# Mutating a minibinder against a bacterial tRNA methyltransferase domain

The target was a bacterial tRNA (guanine-N(1)-)-methyltransferase C-terminal domain-containing protein.

Target sequence: MGNLYIGLLHFPMINRCGEIVATATTSVDVHDIARSACTYGVARYFVVTPLTTQQKIVWRIRGFWTEGEQVVEESRRGEALELVFVAGDLEETIDWIRETEGGSPLLVATSARRQGKQCITCAKLKERLLNEGGPVYILFGTGWGMADELIDVCDVILPPIMVESDFNHLSVRAAVAIVLDRVVGER

Starting binder: HLTPAEQLRQAMEEFLDRHRESLKSPEEREDVEEWADAFNNTIDAMDDDDEDEVEEARQSLLDVFDLLQ

Computed backbone of the complex, before any changes:
């Protein structure tokens, strides 16, 4: 099975008015998504923000649990946080994957807006990981969603999780967990 | 009464009023101002009625306060 990567992007996102903005990181997204990523065998979880203060905070969270005095005693939180890498932009993470894998990933945007891109299903992503072995990189947005320029550089779109109700307010960490289960989970 | 989002924004502005002068370089000042805008975008997308989201945003704010002190 090929390697699966995920990214939580804080820029470029859109606000309510459709303007390009950044969003702030939250420690719960770092911790909870790392736990999900570790559970499902994700190769790396990238947190993407251009803001130096935010990068430092993510590094402090990771470092507290993976380095220093806690390293002598293995912890499940430290194990999950070892998957976390912080980068200033998306291109940096793609370069990291390209260098590690020897080739470019299939870049997947999670978005309700299609920007003329083909849609892909979780089943097809699973099939690609099993049969083609190429790396897959799934991007998750924050705020009101990914900017058009971000979607434009992606290869394919993974549409929103569909439900029969009109309630559609999943947290990003819940969306990540559901997508990971559908792509690499046992059923 | 202030909403949870208004309370968080006020706390951020009060902190920045106290600490802008201690930032030594134009780059640090610009980064902190960009973070303040990013935090505002985060709480604008937040559901004020969701106590967990409010607490997550509060912790995000406190993490920055701790970093800059």

Every structure and every effect on binding below was predicted by a model, not measured.

## Design 1: p.Val32Ser + p.Thr42Tyr

By the model, this pair was far less likely to bind than the starting binder, which remained the incumbent. No reliable pose emerged. On binder helix 2, Val32 had only grazed target Thr53, while Thr42 had hydrogen-bonded to the backbone of target Ala24. Tyrosine's hydroxyl may reach too far to replace that bond.

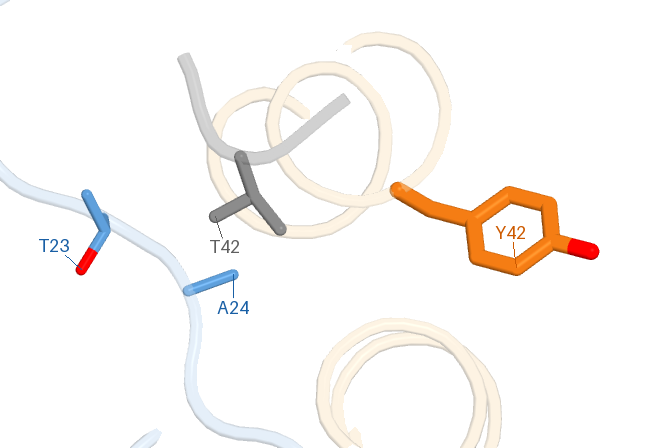
Close-up of p.Thr42Tyr overlaid on the earlier pose near target Thr23 and Ala24, with the old side chain gray, the new one orange and target residues blue. Each close-up shows one of several predicted models, with close polar atoms joined by dashes; the discussion ignores those that don't recur across predictions.

## Design 2: p.Glu21Pro + p.Val64Arg + p.Leu67Phe

Predicted binding became much less likely, and the model could not place the binder confidently. Glu21 had no stable target contact, but proline could disturb its helix, helix 1. On helix 3, Val64 had rested against target Ile57, and Leu67 against target Thr53, Lys56, Ile57 and Arg60. Arginine at 64 may have brought unwelcome charge to this patch.

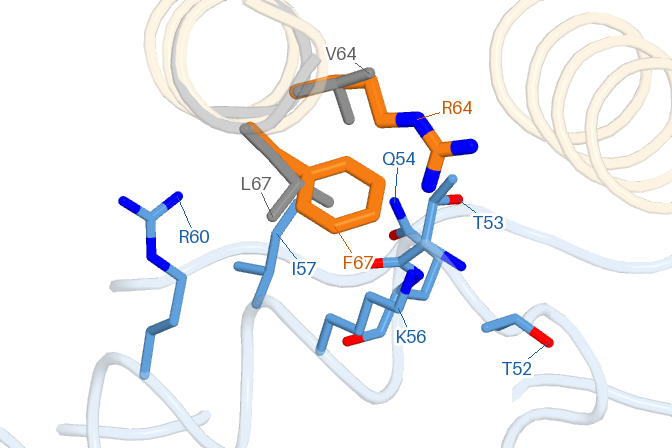
p.Leu67Phe and p.Val64Arg overlaid on the earlier pose near target Thr53, Lys56, Ile57 and Arg60.

## Design 3: p.Ala45Leu + p.Leu67Thr

The model judged this design far less likely to bind and left its position uncertain. Binder Ala45 had fitted against target Gly143 and Trp144, where leucine may be too large. Threonine at 67 probably offered too little nonpolar surface for the patch around target Ile57.

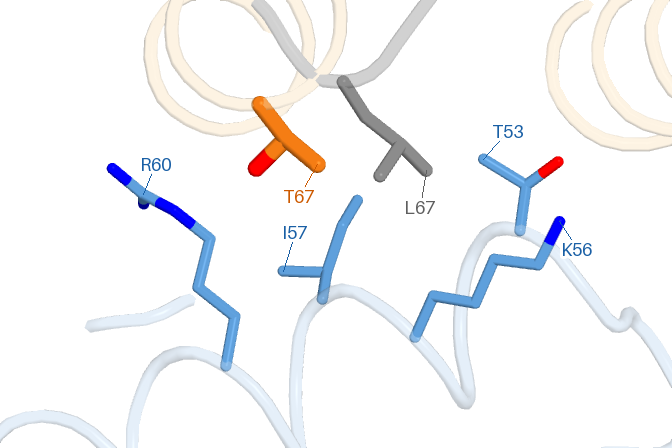
p.Leu67Thr beside target Thr53, Lys56, Ile57 and Arg60.

## Design 4: p.Asp31Phe + p.Glu34Thr

The modelled likelihood of binding fell steeply, with no dependable pose. Binder Asp31 had hydrogen-bonded to the backbone of target Thr52 and Thr53 and to the Thr53 side chain, which phenylalanine cannot do. That seems a likelier cause than replacing Glu34, which only brushed target Leu51.

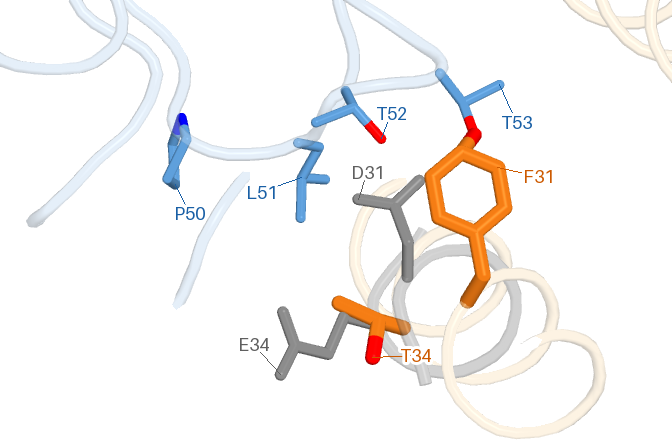
p.Asp31Phe and p.Glu34Thr near target Pro50, Leu51, Thr52 and Thr53.

## Design 5: p.Trp35Tyr + p.Ala38Tyr

This pair was far less likely to bind, by the model, which found no convincing arrangement. Binder Trp35 had leaned on target Gln54, and Ala38 on target Ala22 and Thr23. A ring in place of alanine's methyl plausibly pushed helix 2 away from that loop.

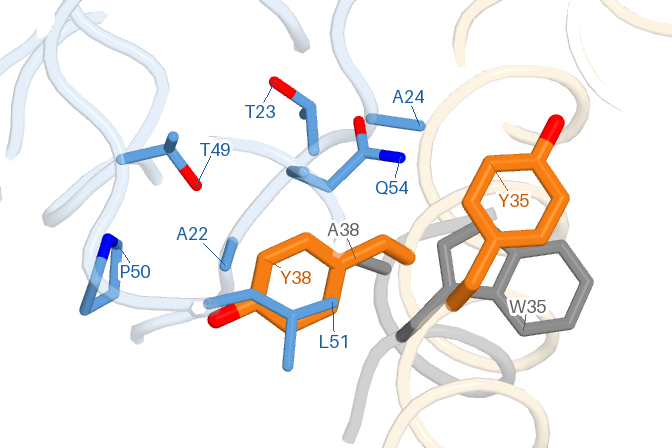
p.Ala38Tyr and p.Trp35Tyr near target Ala22, Thr23, Leu51 and Gln54.

## Design 6: p.Glu34Gln + p.Ser60Ile + p.Leu67Phe

The model found this design more likely to bind, and it became the incumbent. Binder Ile60 gave up serine's hydrogen bond to the target Thr25 backbone but packed against target Ala24 as well as Thr26. Phe67 kept leucine's partners, and Gln34 still only skimmed target Leu51.

Nearby, binder Asp63 left target Ile57 and hydrogen-bonded to target Ser27, while Gln59 replaced Glu56 against target Val28. Added nonpolar surface may have seated helix 3 better, though no mutation was isolated. Phe67's presence here suggests it was not the main problem in design 2.

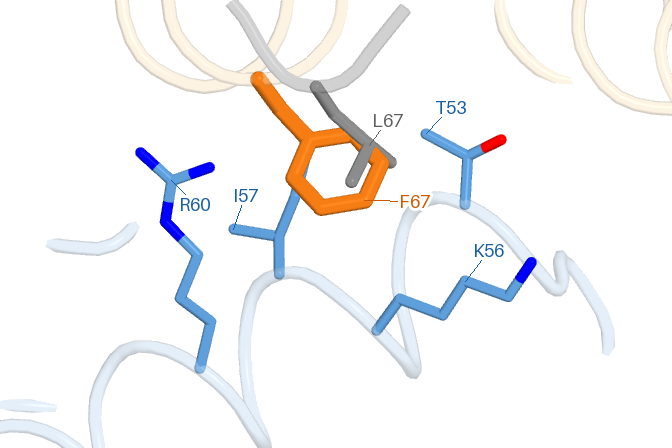
p.Leu67Phe beside target Thr53, Lys56, Ile57 and Arg60.

## Design 7: p.Asn41Phe + p.Asp44Glu + p.Asp47Glu

Binding was predicted to be much less likely than for the incumbent, and no trustworthy pose remained. Binder Asn41 had touched target Val21 and hydrogen-bonded to the target Ala22 backbone, a bond phenylalanine cannot supply. The other mutations kept their charge but lengthened Asp44, whose backbone had bonded to target Arg16, and loop residue Asp47, which had lain against target His169.

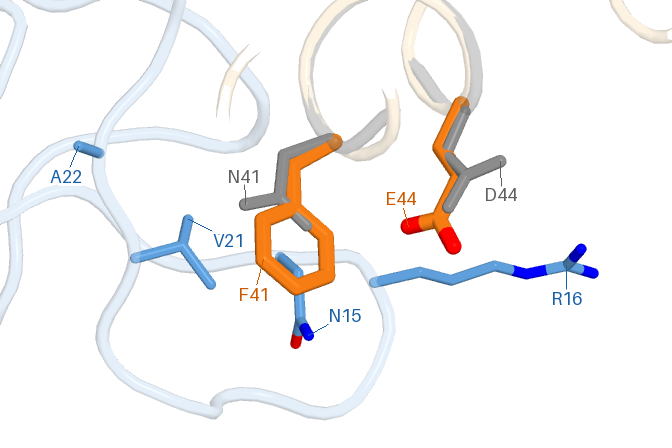
p.Asn41Phe and p.Asp44Glu near target Asn15, Arg16, Val21 and Ala22.

## Design 8: p.Phe39Ile + p.Glu56Gln

These mutations made binding far less likely in the model. Neutral Gln56 lost glutamate's salt bridge to target Arg173 and lay against target Val28 instead. Ile39, like phenylalanine, hardly met target Ala24. Binder Ala38 gained contact with Ala24, but Asp31 lost its hold on target Leu51 and Thr52. Either the missing charge or this shift along helix 2 could explain the drop.

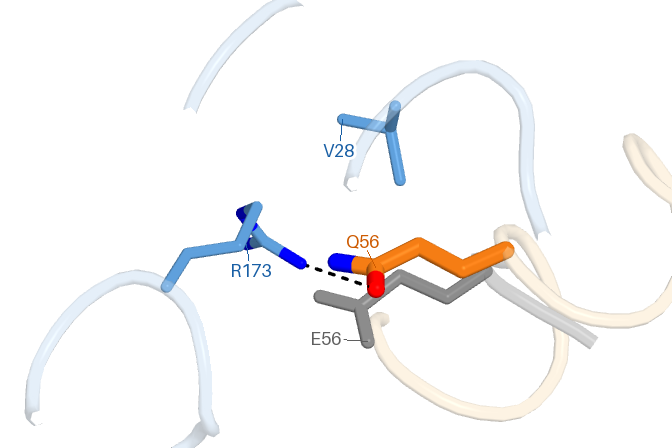
p.Glu56Gln near target Val28 and Arg173.

## Design 9: p.Gln59Lys + p.Val64Ile

By the model, this design was less likely to bind. Binder Lys59 retained the contact with target Val28, and Ile64 packed against target Thr53 and Ile57, where valine had only grazed Gln54 and Ile57. These contacts do not explain the decline.

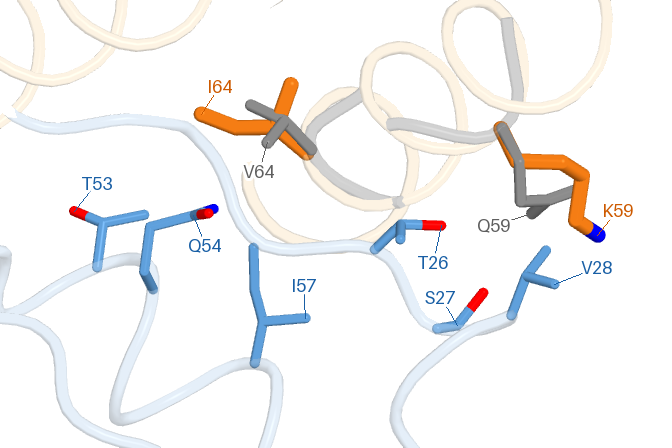
p.Gln59Lys and p.Val64Ile near target Val28, Thr53, Gln54 and Ile57.

## Design 10: p.Val32Asn + p.Asp47Leu

The predicted chance of binding dropped sharply, and the pose became unreliable. Binder Val32 had scarcely reached target Thr53, while Asp47 had rested on target His169. The binder loop may depend on aspartate's short, polar side chain, or asparagine may have weakened helix 2.

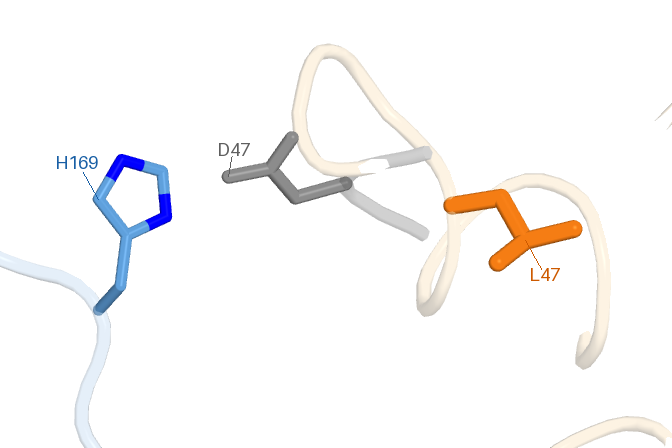
p.Asp47Leu beside target His169.

## Design 11: p.Phe39Leu + p.Gln59Glu + p.Asp63Gly

The model rated this trio far less likely to bind and settled on no pose. Glycine removed the binder side chain that had hydrogen-bonded to target Ser27, and may also have loosened helix 3. Glu59 added charge where glutamine had met nonpolar target Val28. Phe39 had made little contact, though it may have supported the binder's fold.

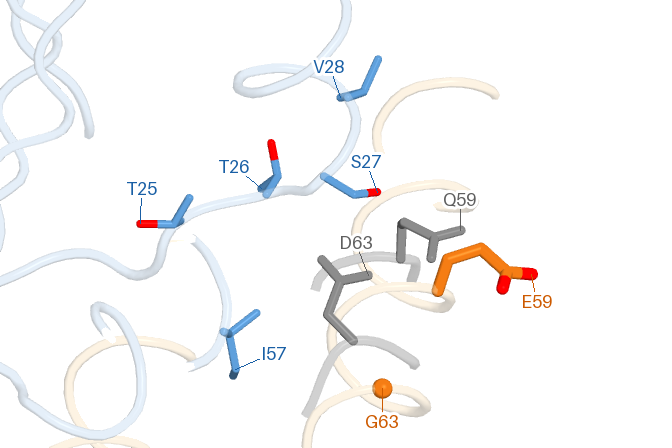
p.Asp63Gly and p.Gln59Glu near target Thr26, Ser27, Val28 and Ile57.

## Design 12: p.Asp50Phe + p.Glu56Asp

This pair was more likely to bind, by the model, and took over as the incumbent. In the binder loop, Phe50 packed against target His169, whereas aspartate had no steady partner. The shorter Asp56 kept the salt bridge to target Arg173 and bonded through its backbone to target Thr26, despite lying near the like-charged target Asp29.

Binder Trp35 also gained target Leu51 and Ala38 gained target Ala24, while Ala45 lost target Trp144. The new aromatic contact, a closer fit at 56, or both may have helped.

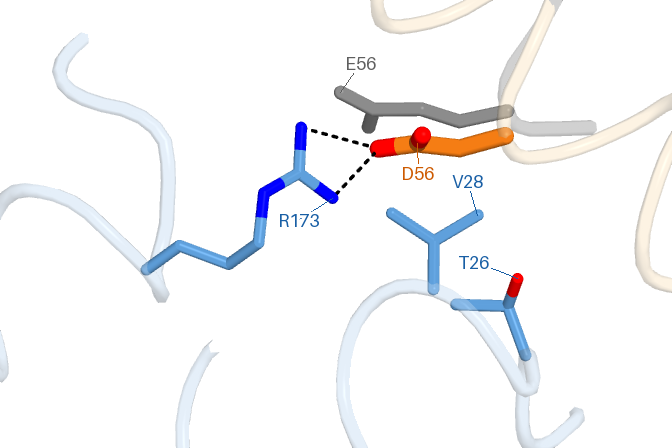
p.Glu56Asp near target Thr26, Val28 and Arg173.

## Design 13: p.Ala38Trp + p.Phe39Val

Modelled binding was much less likely, with no credible placement. Binder Ala38 had nestled against target Ala22, Thr23 and Ala24, and tryptophan, like tyrosine earlier, probably did not fit. Shrinking Phe39, which only skirted target Ala24, may also have cost internal packing.

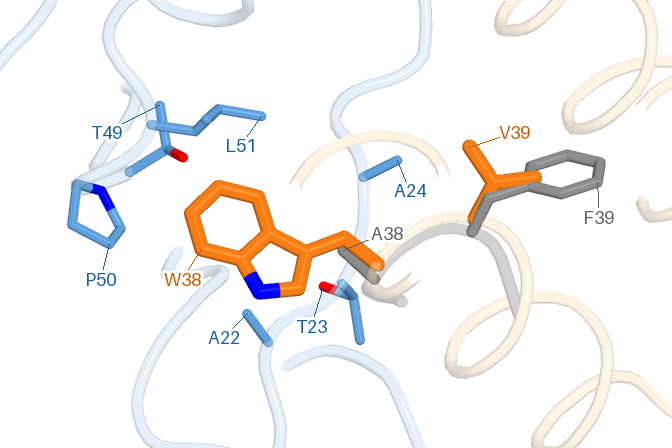
p.Ala38Trp and p.Phe39Val near target Ala22, Thr23, Ala24 and Leu51.

## Design 14: p.Asp56Tyr + p.Asp63His

Here the model considered binding far less likely and gave no firm pose. Tyrosine could not reproduce binder Asp56's salt bridge to target Arg173. The bulkier histidine probably matched the backbone and hydroxyl of target Ser27 less well than Asp63 had.

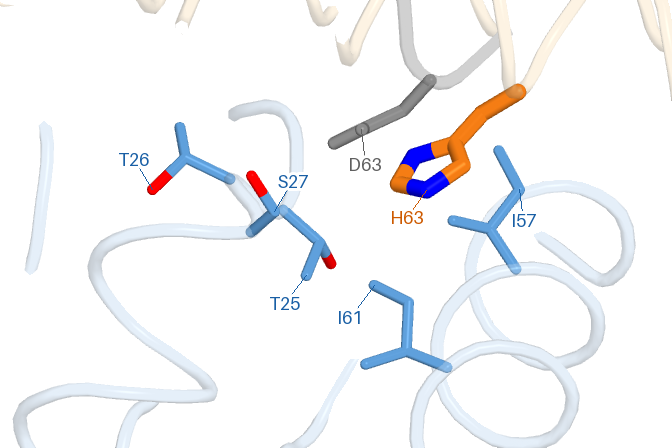
p.Asp63His near target Thr25, Thr26, Ser27 and Ile57.

## Design 15: p.Glu30Arg + p.Val32Leu + p.Asp37Thr

This design was about as likely to bind as the incumbent, by the model, and was not kept. Binder positions 30 and 37 had no lasting target contact before or after, which probably explains their tolerance. Leu32 lost valine's faint touch on target Thr53, and Trp35 slipped off target Leu51.

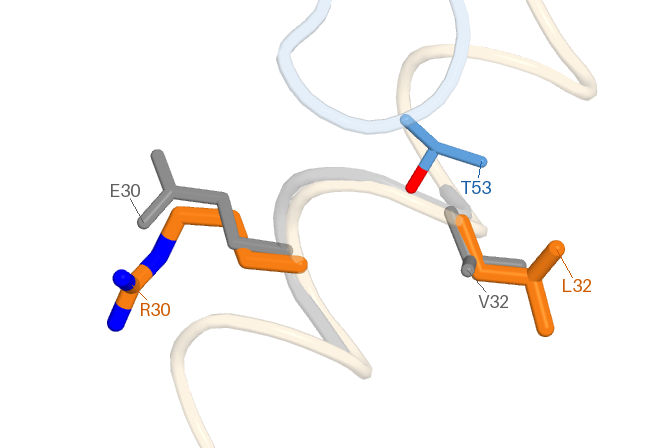
p.Val32Leu and p.Glu30Arg near target Thr53.

## Design 16: p.Val32Leu + p.Trp35Phe

The predicted likelihood of binding was essentially unchanged, so the incumbent stayed. Leu32 again had no steady partner. Binder Phe35 kept tryptophan's contact with target Gln54 but not Leu51, suggesting that a smaller ring sufficed.

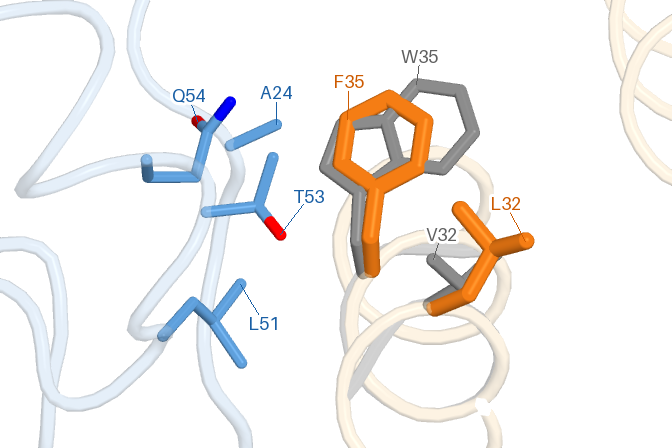
p.Trp35Phe and p.Val32Leu near target Ala24, Leu51, Thr53 and Gln54.

## Design 17: p.Asn41Asp + p.Asp56Glu + p.Ile60Ala

The model made this combination far less likely to bind. Binder Asp41 still touched target Val21 but lost the bond to the target Ala22 backbone, probably because aspartate lacks asparagine's donor group. Ala60 kept target Thr26 but no longer reached Ala24. Glu56 preserved the salt bridge to target Arg173 but lost the backbone bond to Thr26.

Binder Phe50 gained target Phe167, while Trp35, Ala38 and Gln59 each shed packing. The losses probably added up.

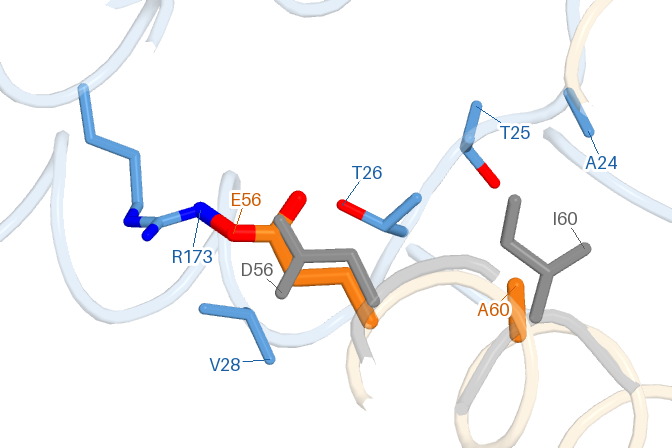
p.Asp56Glu and p.Ile60Ala near target Ala24, Thr26, Val28 and Arg173.

## The best design

Design 12 was the best overall, carrying p.Glu34Gln + p.Asp50Phe + p.Glu56Asp + p.Ser60Ile + p.Leu67Phe. By the model, it was far more likely to bind than the starting binder, and its interface was confidently predicted.

Final binder: HLTPAEQLRQAMEEFLDRHRESLKSPEEREDVEQWADAFNNTIDAMDDDFEDEVEDARQILLDVFDFLQ

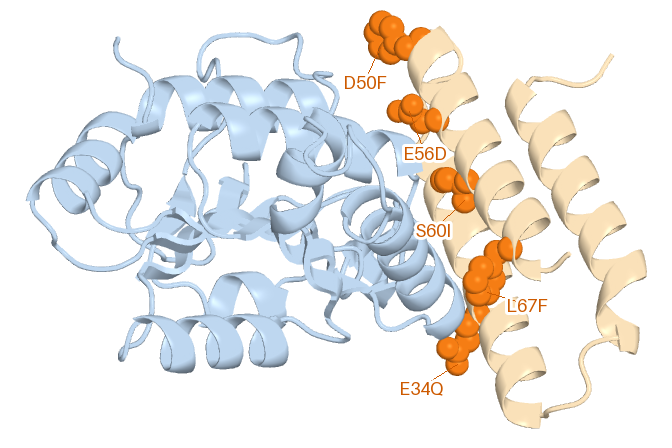
The whole final complex, with the target pale blue, the binder pale orange and side chains that differ from the start as orange spheres.

## What this target wants from a binder

Because mutations always came in groups, these preferences are inferences. On binder helix 2, the predictions favored short polar side chains that bond to the target backbone: Asp31 at Thr52 and Thr53, Asn41 at Ala22, and Thr42 at Ala24. They also favored alanine at 38 and 45, and tryptophan or phenylalanine at 35 against target Gln54.

On helix 3, they favored an acid at 56 for target Arg173, Gln59 against target Val28, and Asp63 for target Ser27. Asp66 retained its salt bridge to target Arg60. The preferred nonpolar groups were Ile60 against target Ala24 and Thr26, Phe67 around target Ile57, and the loop's Phe50 against target His169.

The predictions argued against bulk at 38, 42 and 45, against removing the polar partners at 31, 41, 56 and 63, and against shrinking 67. Every design that replaced Phe39 or Asp47 also fared much worse in the model, while Arg30, Leu32 and Thr37 were tolerated without benefit.